Single replacements in a minibinder against a cyanobacterial DUF1707 protein

The target was a DUF1707 domain-containing protein from Synechococcaceae cyanobacterium SM2_3_1, possibly a single domain of it: MDIASVRAIVDRALADGKLTAAEHDEIEAAILADGVVTVEEMELLESIAEQVRQGQIELIGPDGRPV

The starting design was a 94-residue minibinder: HRRRRRRIRRFRVKDDDGRIIDVEIIVILILDDDGIVDITPVIRLRDEETGRVLTVTYTLIMRVESDDEFEAVAKFFMLDVMARVKEPIKYLKR

Predicted structure:
Amino acid sequence: MDIASVRAIVDRALADGKLTAAEHDEIEAAILADGVVTVEEMELLESIAEQVRQGQIELIGPDGRPV
Amino acid sequence: HRRRRRRIRRFRVKDDDGRIIDVEIIVILILDDDGIVDITPVIRLRDEETGRVLTVTYTLIMRVESDDEFEAVAKFFMLDVMARVKEPIKYLKR
Repeated sequence: MDIASVRAIVDRALADGKLTAAEHDEIEAAILADGVVTVEEMELLESIAEQVRQGQIELIGPDGRPV
Repeated sequence: HRRRRRRIRRFRVKDDDGRIIDVEIIVILILDDDGIVDITPVIRLRDEETGRVLTVTYTLIMRVESDDEFEAVAKFFMLDVMARVKEPIKYLKR
């Protein structure tokens, strides 16, 4: 999937500062859709992971509660 | 009484130079009755052009309070490991 489409999915998923299990699955599926990950997609993954580690994005478990 | 989870992802990374690196990530999670999770990522890399291979593995320990938290951790760590592939790729290409 192209980087613009992946960014749109990520922007939508992270708009409220939360990342749900379904949004995790959607982002991962988009990045892995054609089996090739570009440097831009890797940088996007790094950004997401860093935001989670810094507490800017809250992981939401399957029960709907923060992790 | 332990529970095990294994997650596997295979993909290719195409860098700015057009070089293709084959990636296989295996994340092994073992949850014990006390809520302690042993997380072991194994990253296998192969440079398609040179045939060079590199395997990176490490272990993290954390605590979870529920099965739902364990599932969330398992998803996040796969994404986090995928995000960390860039650094070992640089080493493989040197």

The site was largely helical. Its nonpolar residues, including L32, M42, L45 and V52, lay among polar and charged ones such as H24, D25, E28, E46 and R53. Target loops contributed G35 to T38 and a later stretch around L59 and P62. The binder met this surface with its first strand and a helix, which touched the target at intervals from D68 to K86.

No experimental measurements were used here: structures and binding effects alike were computational predictions. Each candidate carried one replacement in the binder and was compared with the parent sequence, meaning the best design up to that point.

The first candidate carried F76S, in the binder's helix, and the modelled interface deteriorated. The phenylalanine ring had rested against target H24, V52 and L59, whereas serine only grazed H24 and L59. Binder L79 picked up a contact with target E28, but serine was probably too short either to fill the vacated space or to reach a polar partner. The starting design remained the parent sequence.

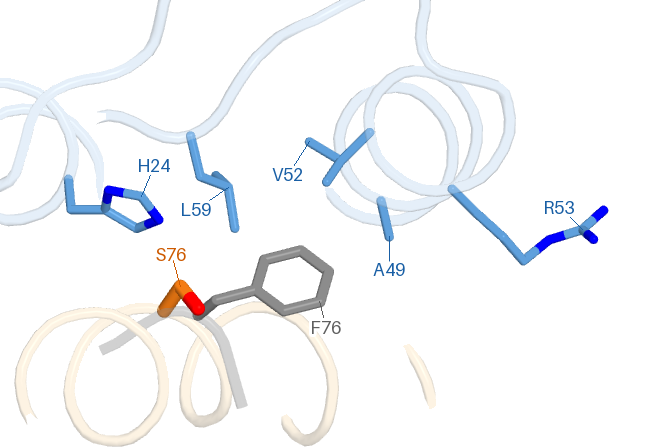
F76S near target H24, V52 and L59, with the old side chain in gray, the new one in orange and target residues in blue. In every panel, a dashed line is a polar contact in that particular model; only those that persist from model to model count as bonds in the text.

With F76Q, the modelled interface improved. Glutamine gave up the ring's contact with target V52, but it still lay against L59 and formed a hydrogen bond to H24. Elsewhere, binder E71 met target P62 and binder L79 met E28, while binder K86 lost its salt bridge to E43. Taken with the serine result, this suggested that polarity helped here when the side chain was long enough to reach the histidine. F76Q became part of the parent sequence.

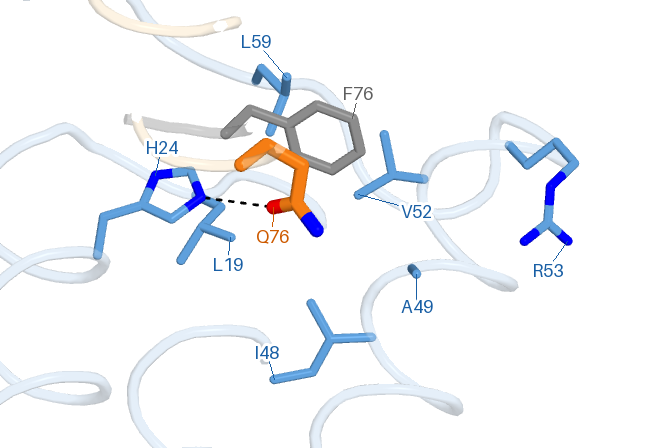
F76Q among target residues including H24, V52, R53 and L59.

L79Y, a turn further along the helix, made the modelled interface deteriorate sharply. Leucine had sat against target H24, E28 and L45. Tyrosine kept H24 and L45, extended to I27 and I48, and hydrogen-bonded to the backbone of H24, but it lost E28. Binder D68 and E71 also lost contacts with the target loop at D63 and P62. One possible reading is that a hydroxyl was hard to accommodate among these nonpolar side chains, even with a partner available. Leucine stayed.

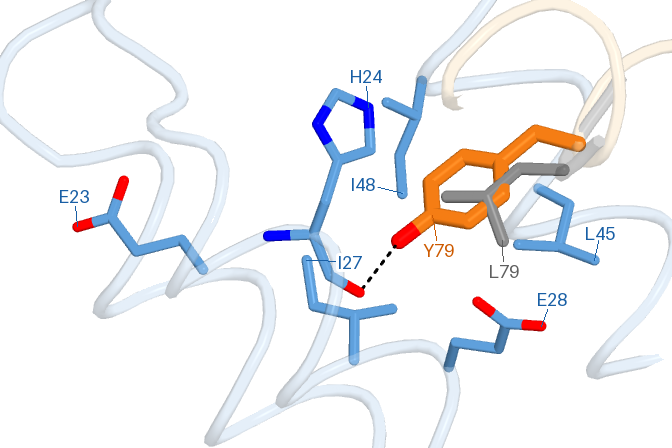
L79Y with target H24, I27, E28, L45 and I48 around it.

The helix replacement V73T left the modelled interface about the same. Valine had only brushed target V67, and threonine, similar in shape but more polar, made no lasting contact. Binder D68 and E71 lost the same loop contacts as in the previous candidate, so those losses alone were unlikely to explain the cost of tyrosine. The parent sequence kept V73.

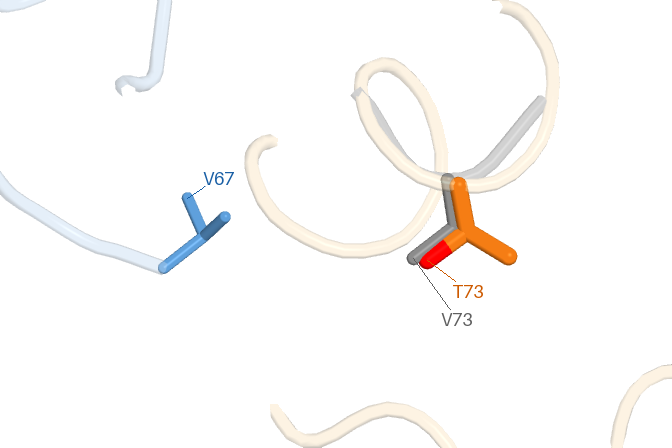
V73T beside target V67.

R12K, in the binder's first strand, made no appreciable difference to the modelled interface. Arginine and lysine both formed backbone-to-backbone hydrogen bonds with target G35 and V37. These are the bonds that pair neighbouring strands, and they use no side-chain atoms, which would explain why exchanging one long, positive residue for another had so little effect. R12 was retained.

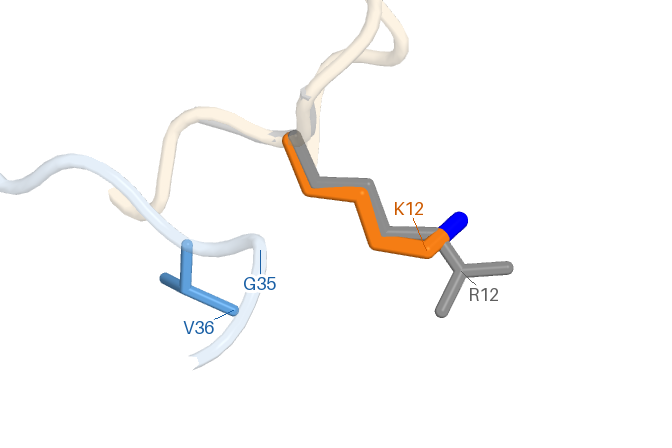
R12K next to target G35 and V36.

The modelled interface deteriorated with L79I. Isoleucine still touched target H24 and L45 but no longer met E28, and a new contact between binder Q76 and target V52 did not compensate. Isoleucine has the same atoms as leucine, but it branches closer to the backbone, which changes its reach and suits a helix less well. Shape therefore seemed to matter here as well as hydrophobicity, and the replacement was dropped.

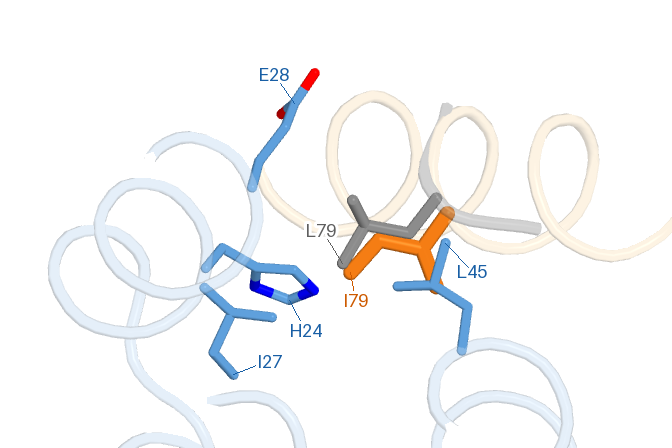
L79I facing target H24, I27, E28 and L45.

When the helix carried A72V, the modelled interface improved. Alanine had hovered near target H24, L59, I60, G61 and V67 without sitting firmly against any of them, whereas valine settled onto L59. Its extra methyl groups plausibly closed a small gap beside that leucine, which binder Q76 also touched. The contacts of binder D68 with target D63 and binder E71 with target P62 disappeared again. A72V joined F76Q in the parent sequence.

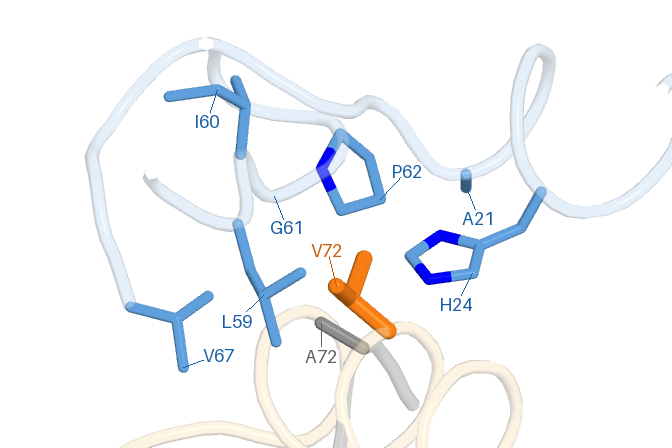
A72V near target H24, V67 and the loop from L59 to P62.

For F11I, in the first strand, the modelled interface deteriorated. Both side chains lay against target L32 and V37, so their partners alone did not explain the result. Nearby, binder M82 lost target L32 and gained E28, while binder D16 gained V39. The smaller isoleucine may have covered this nonpolar patch less completely than the ring and allowed the methionine to shift. Phenylalanine was kept.

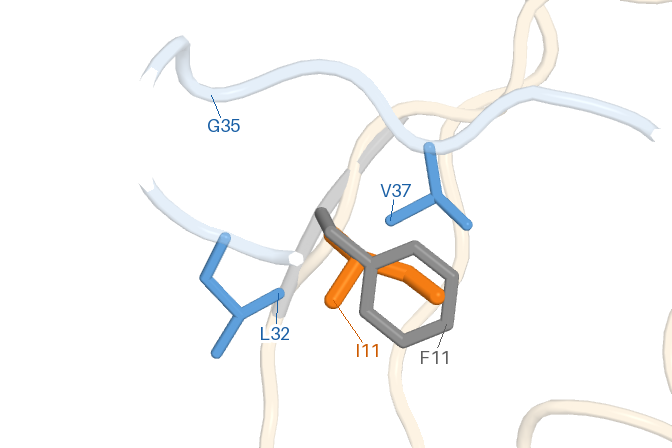
F11I against target L32, G35 and V37.

The modelled interface was essentially unchanged by E65K, in a binder loop. Neither glutamate nor lysine held a contact with the target. Reversing a charge can matter near an acidic surface like this one, but the position was apparently too far away to benefit. The parent sequence stayed as it was.

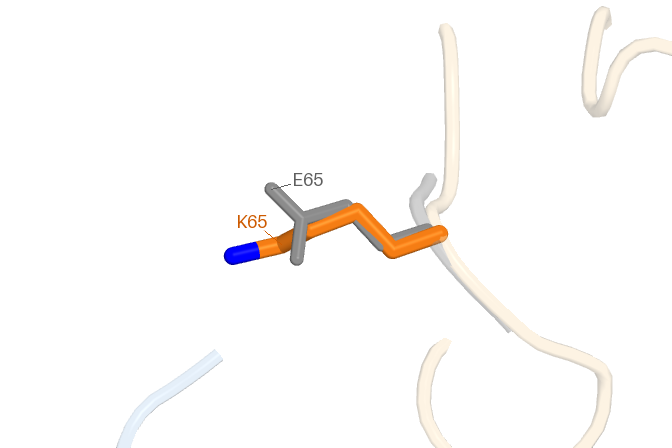
E65K, with no target residue close enough to be drawn.

M62W, in the binder's fifth strand, caused the modelled interface to deteriorate. Methionine had made no sustained contact with the target, while tryptophan reached target L59. Binder K75 also gained packing against target D25, and binder V85 against M42. These additions did not account for the decline. The bulky ring may have crowded a leucine already served by binder V72 and Q76, or fitted poorly into the binder's own fold. It was not carried forward.

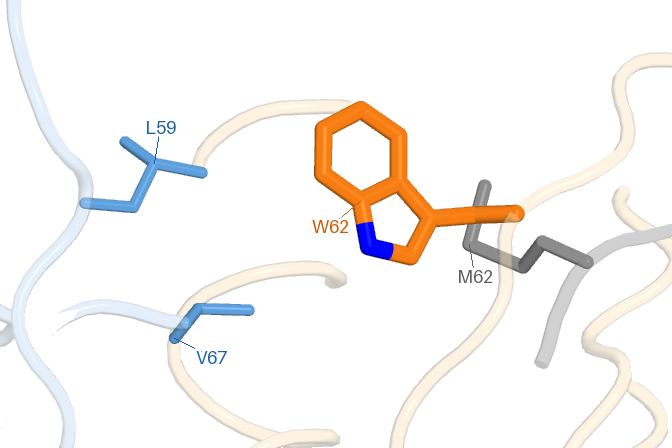
Binder replacement M62W near target L59 and V67.

After V13A, in the first strand, the modelled interface held roughly level. Valine had pressed against target M42, while alanine barely reached M42 and V37. However, binder V85 moved onto M42, binder K14 added a backbone hydrogen bond with target V39, and binder K86 touched E43. Binder R84 also ceased to sit near the similarly charged target R53. These adjustments may have offset the smaller side chain, but with no net gain, V13 remained.

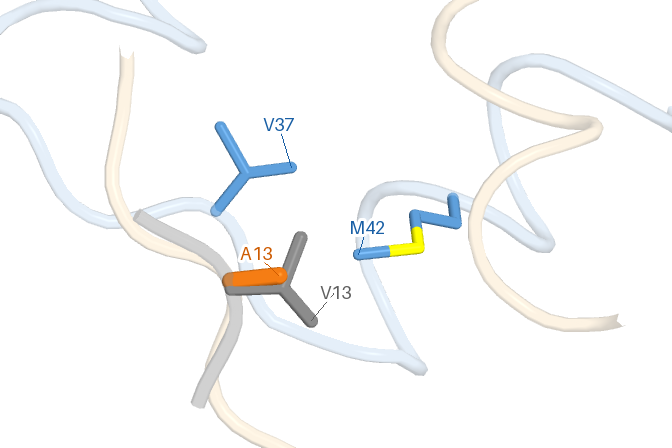
V13A beside target V37 and M42.

L79F produced a modelled interface about equal to that of the parent sequence. Phenylalanine preserved leucine's contacts with target H24, E28 and L45 and added I27 and I48, although binder Q76 stopped packing against H24. There was evidently room for a ring, which pointed to the hydroxyl as the likely trouble with tyrosine. Leucine and phenylalanine also both reached E28, whereas tyrosine and isoleucine did not. The parent sequence kept leucine.

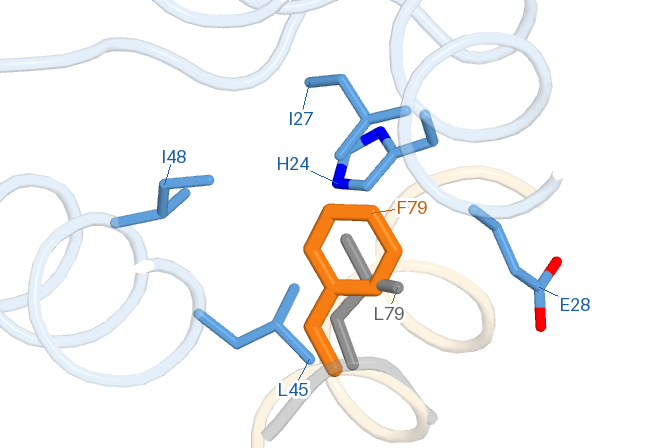
L79F surrounded by target H24, I27, E28, L45 and I48.

With R12V, the modelled interface neither improved nor deteriorated appreciably. Valine removed the positive charge and most of the side chain's length, yet the backbone hydrogen bonds to target G35 and V37 persisted. Binder R84 was no longer close to target R53, to no evident benefit. The charge at position 12 appeared dispensable, and the parent sequence was unchanged.

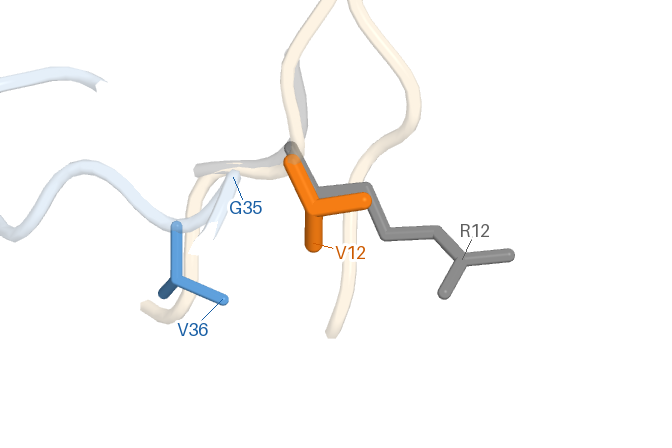
R12V alongside target G35 and V36.

The candidate with V53R, in the binder's fourth strand, showed no real change in the modelled interface. Neither the valine nor the much longer arginine made a stable contact with the target, so the added charge presumably had nothing to pair with across the interface. The binder kept its valine.

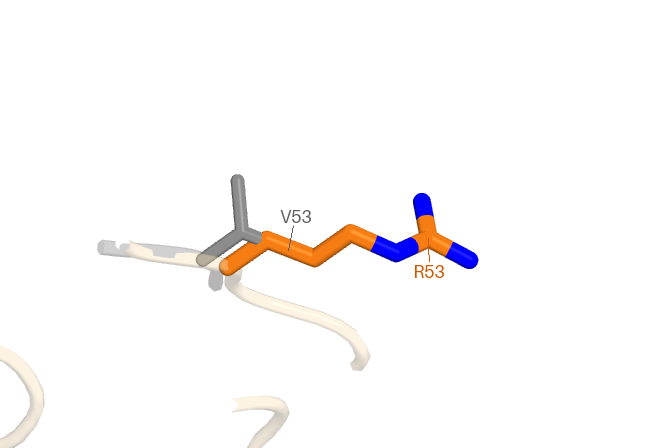
Binder replacement V53R, with no target residue near enough to be drawn.

Under the helix replacement M78H, the modelled interface deteriorated. Methionine had only skimmed target E28, and histidine made no lasting contact at all. Binder R9 lost its packing against E28, while binder R7 formed a salt bridge to that glutamate and binder R84 left the vicinity of target R53. So slight a direct contact hardly explained the outcome. The flexible methionine may have supported its neighbours around E28 in a way that a rigid, polar ring could not. M78 stayed.

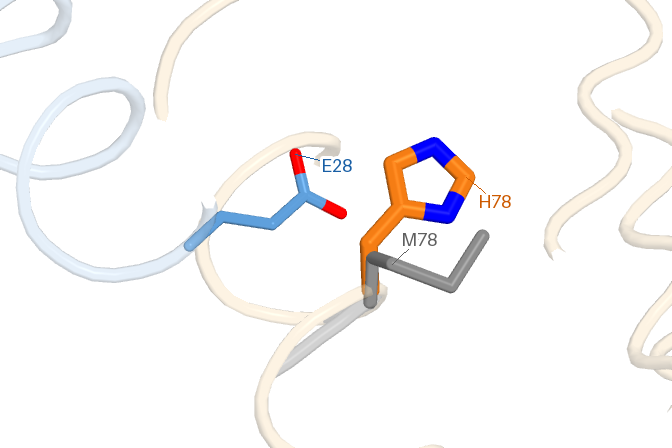
M78H near target E28.

A83G, also in the helix, left the modelled interface much as before. Alanine's methyl group had rested on target L45 and E46, and glycine made only glancing contact with those residues and M42. Meanwhile, binder D80 came against target A49 and formed a salt bridge with R53. That may have balanced the lost methyl group and glycine's poorer fit to a helix. Alanine was retained.

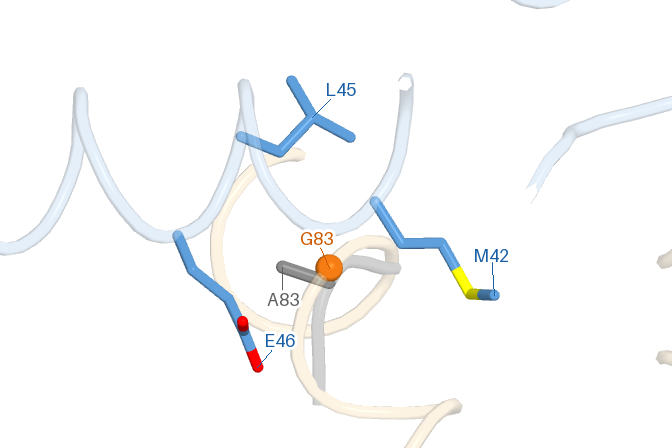
A83G opposite target M42, L45 and E46.

With K75L, in the same helix, the modelled interface deteriorated severely. Lysine had done two jobs, lying against target A21 and H24 while its charged tip formed a salt bridge with D25. Leucine preserved the packing but could not pair with the aspartate. Binder V13, D68 and E69 also lost their contacts with target M42, P62 and V67, respectively, though binder E71 gained P62 and binder L79 gained I48. The salt bridge probably helped to hold the helix in position, and lysine stayed in the parent sequence.

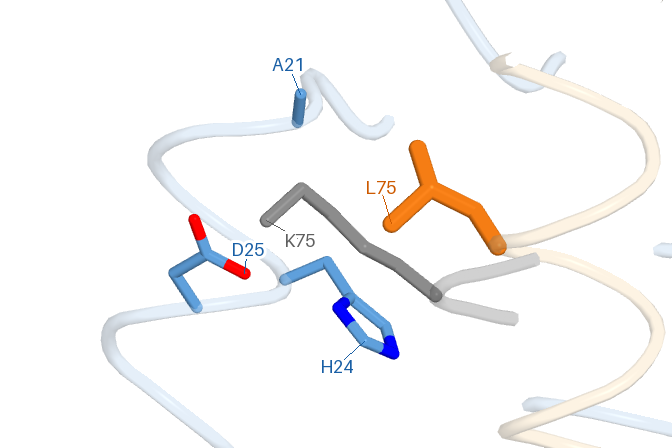
K75L beside target A21, H24 and D25.

R12F had no clear effect on the modelled interface. The strand kept its backbone hydrogen bonds to target G35 and V37, and the aromatic ring found no contact of its own. Extra hydrophobic bulk seemed to offer nothing at this position, so it was not adopted.

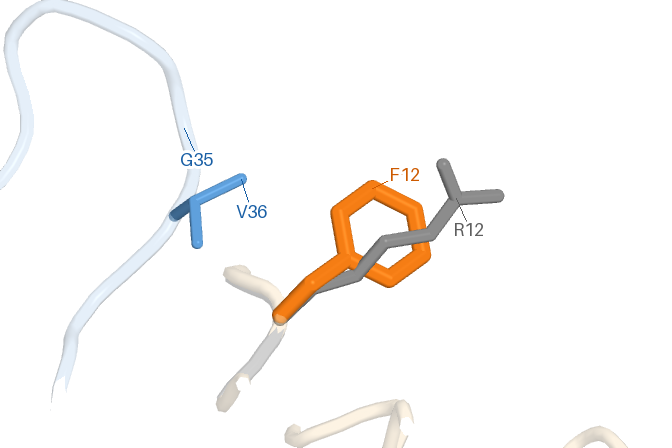
R12F close to target G35 and V36.

For R12N, the modelled interface was again about the same. Asparagine maintained the backbone pairing with target G35 and V37, and binder R84 lost its proximity to target R53. Charged, branched, aromatic and small polar side chains had all behaved alike here, consistent with a position that contributed through its main chain. R12 remained.

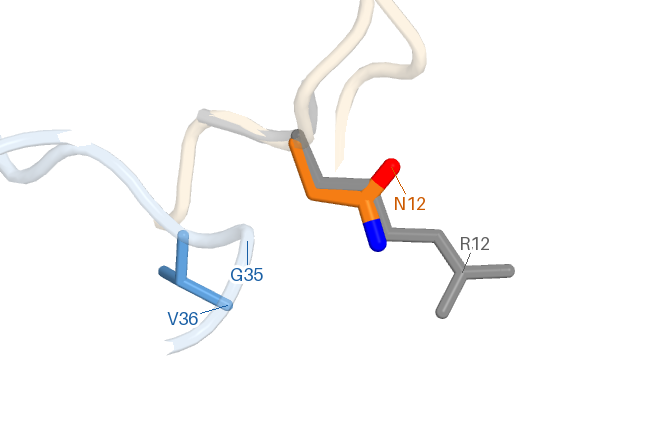
R12N adjacent to target G35 and V36.

The best design overall was A72V+F76Q. Its interface was predicted with confidence and had improved greatly over that of the starting design.

Its sequence was: HRRRRRRIRRFRVKDDDGRIIDVEIIVILILDDDGIVDITPVIRLRDEETGRVLTVTYTLIMRVESDDEFEVVAKQFMLDVMARVKEPIKYLKR

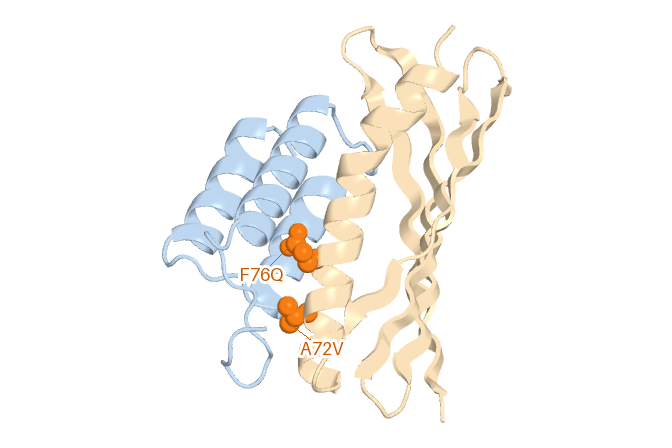
The whole final complex, with the target in pale blue, the binder in pale orange and the side chains that differ from the start as orange spheres.

For this target, the predictions favor a helix fitted closely to the surface around target H24, D25 and L59. They favor a compact nonpolar side chain such as valine at binder position 72, resting on L59, and a positive one at 75 that can pair with D25. At 76 they favor glutamine, long enough to touch L59 while hydrogen-bonding to H24. At 79 they favor leucine or phenylalanine, reaching target H24, E28 and L45.

Along the binder's strand, the predictions favor phenylalanine at 11 over target L32 and V37, next to a backbone paired with target G35 and V37. The side chain at 12 was free to vary, and the replacements tried at binder positions 13, 53, 65, 73 and 83 were tolerated without gain. Salt bridges from binder R9 to target E28 and from binder K86 to target E46 were present in both the starting and final designs, though neither binder residue was tested.

The predictions argue most strongly against leucine in place of the charge at binder position 75 and against tyrosine at 79. They also disfavor serine at 76, isoleucine at 11 or 79, histidine at 78 and tryptophan at 62. Reaching more target residues was not enough to improve the modelled interface: the favored side chains matched both the shape and the chemistry of the patch they faced.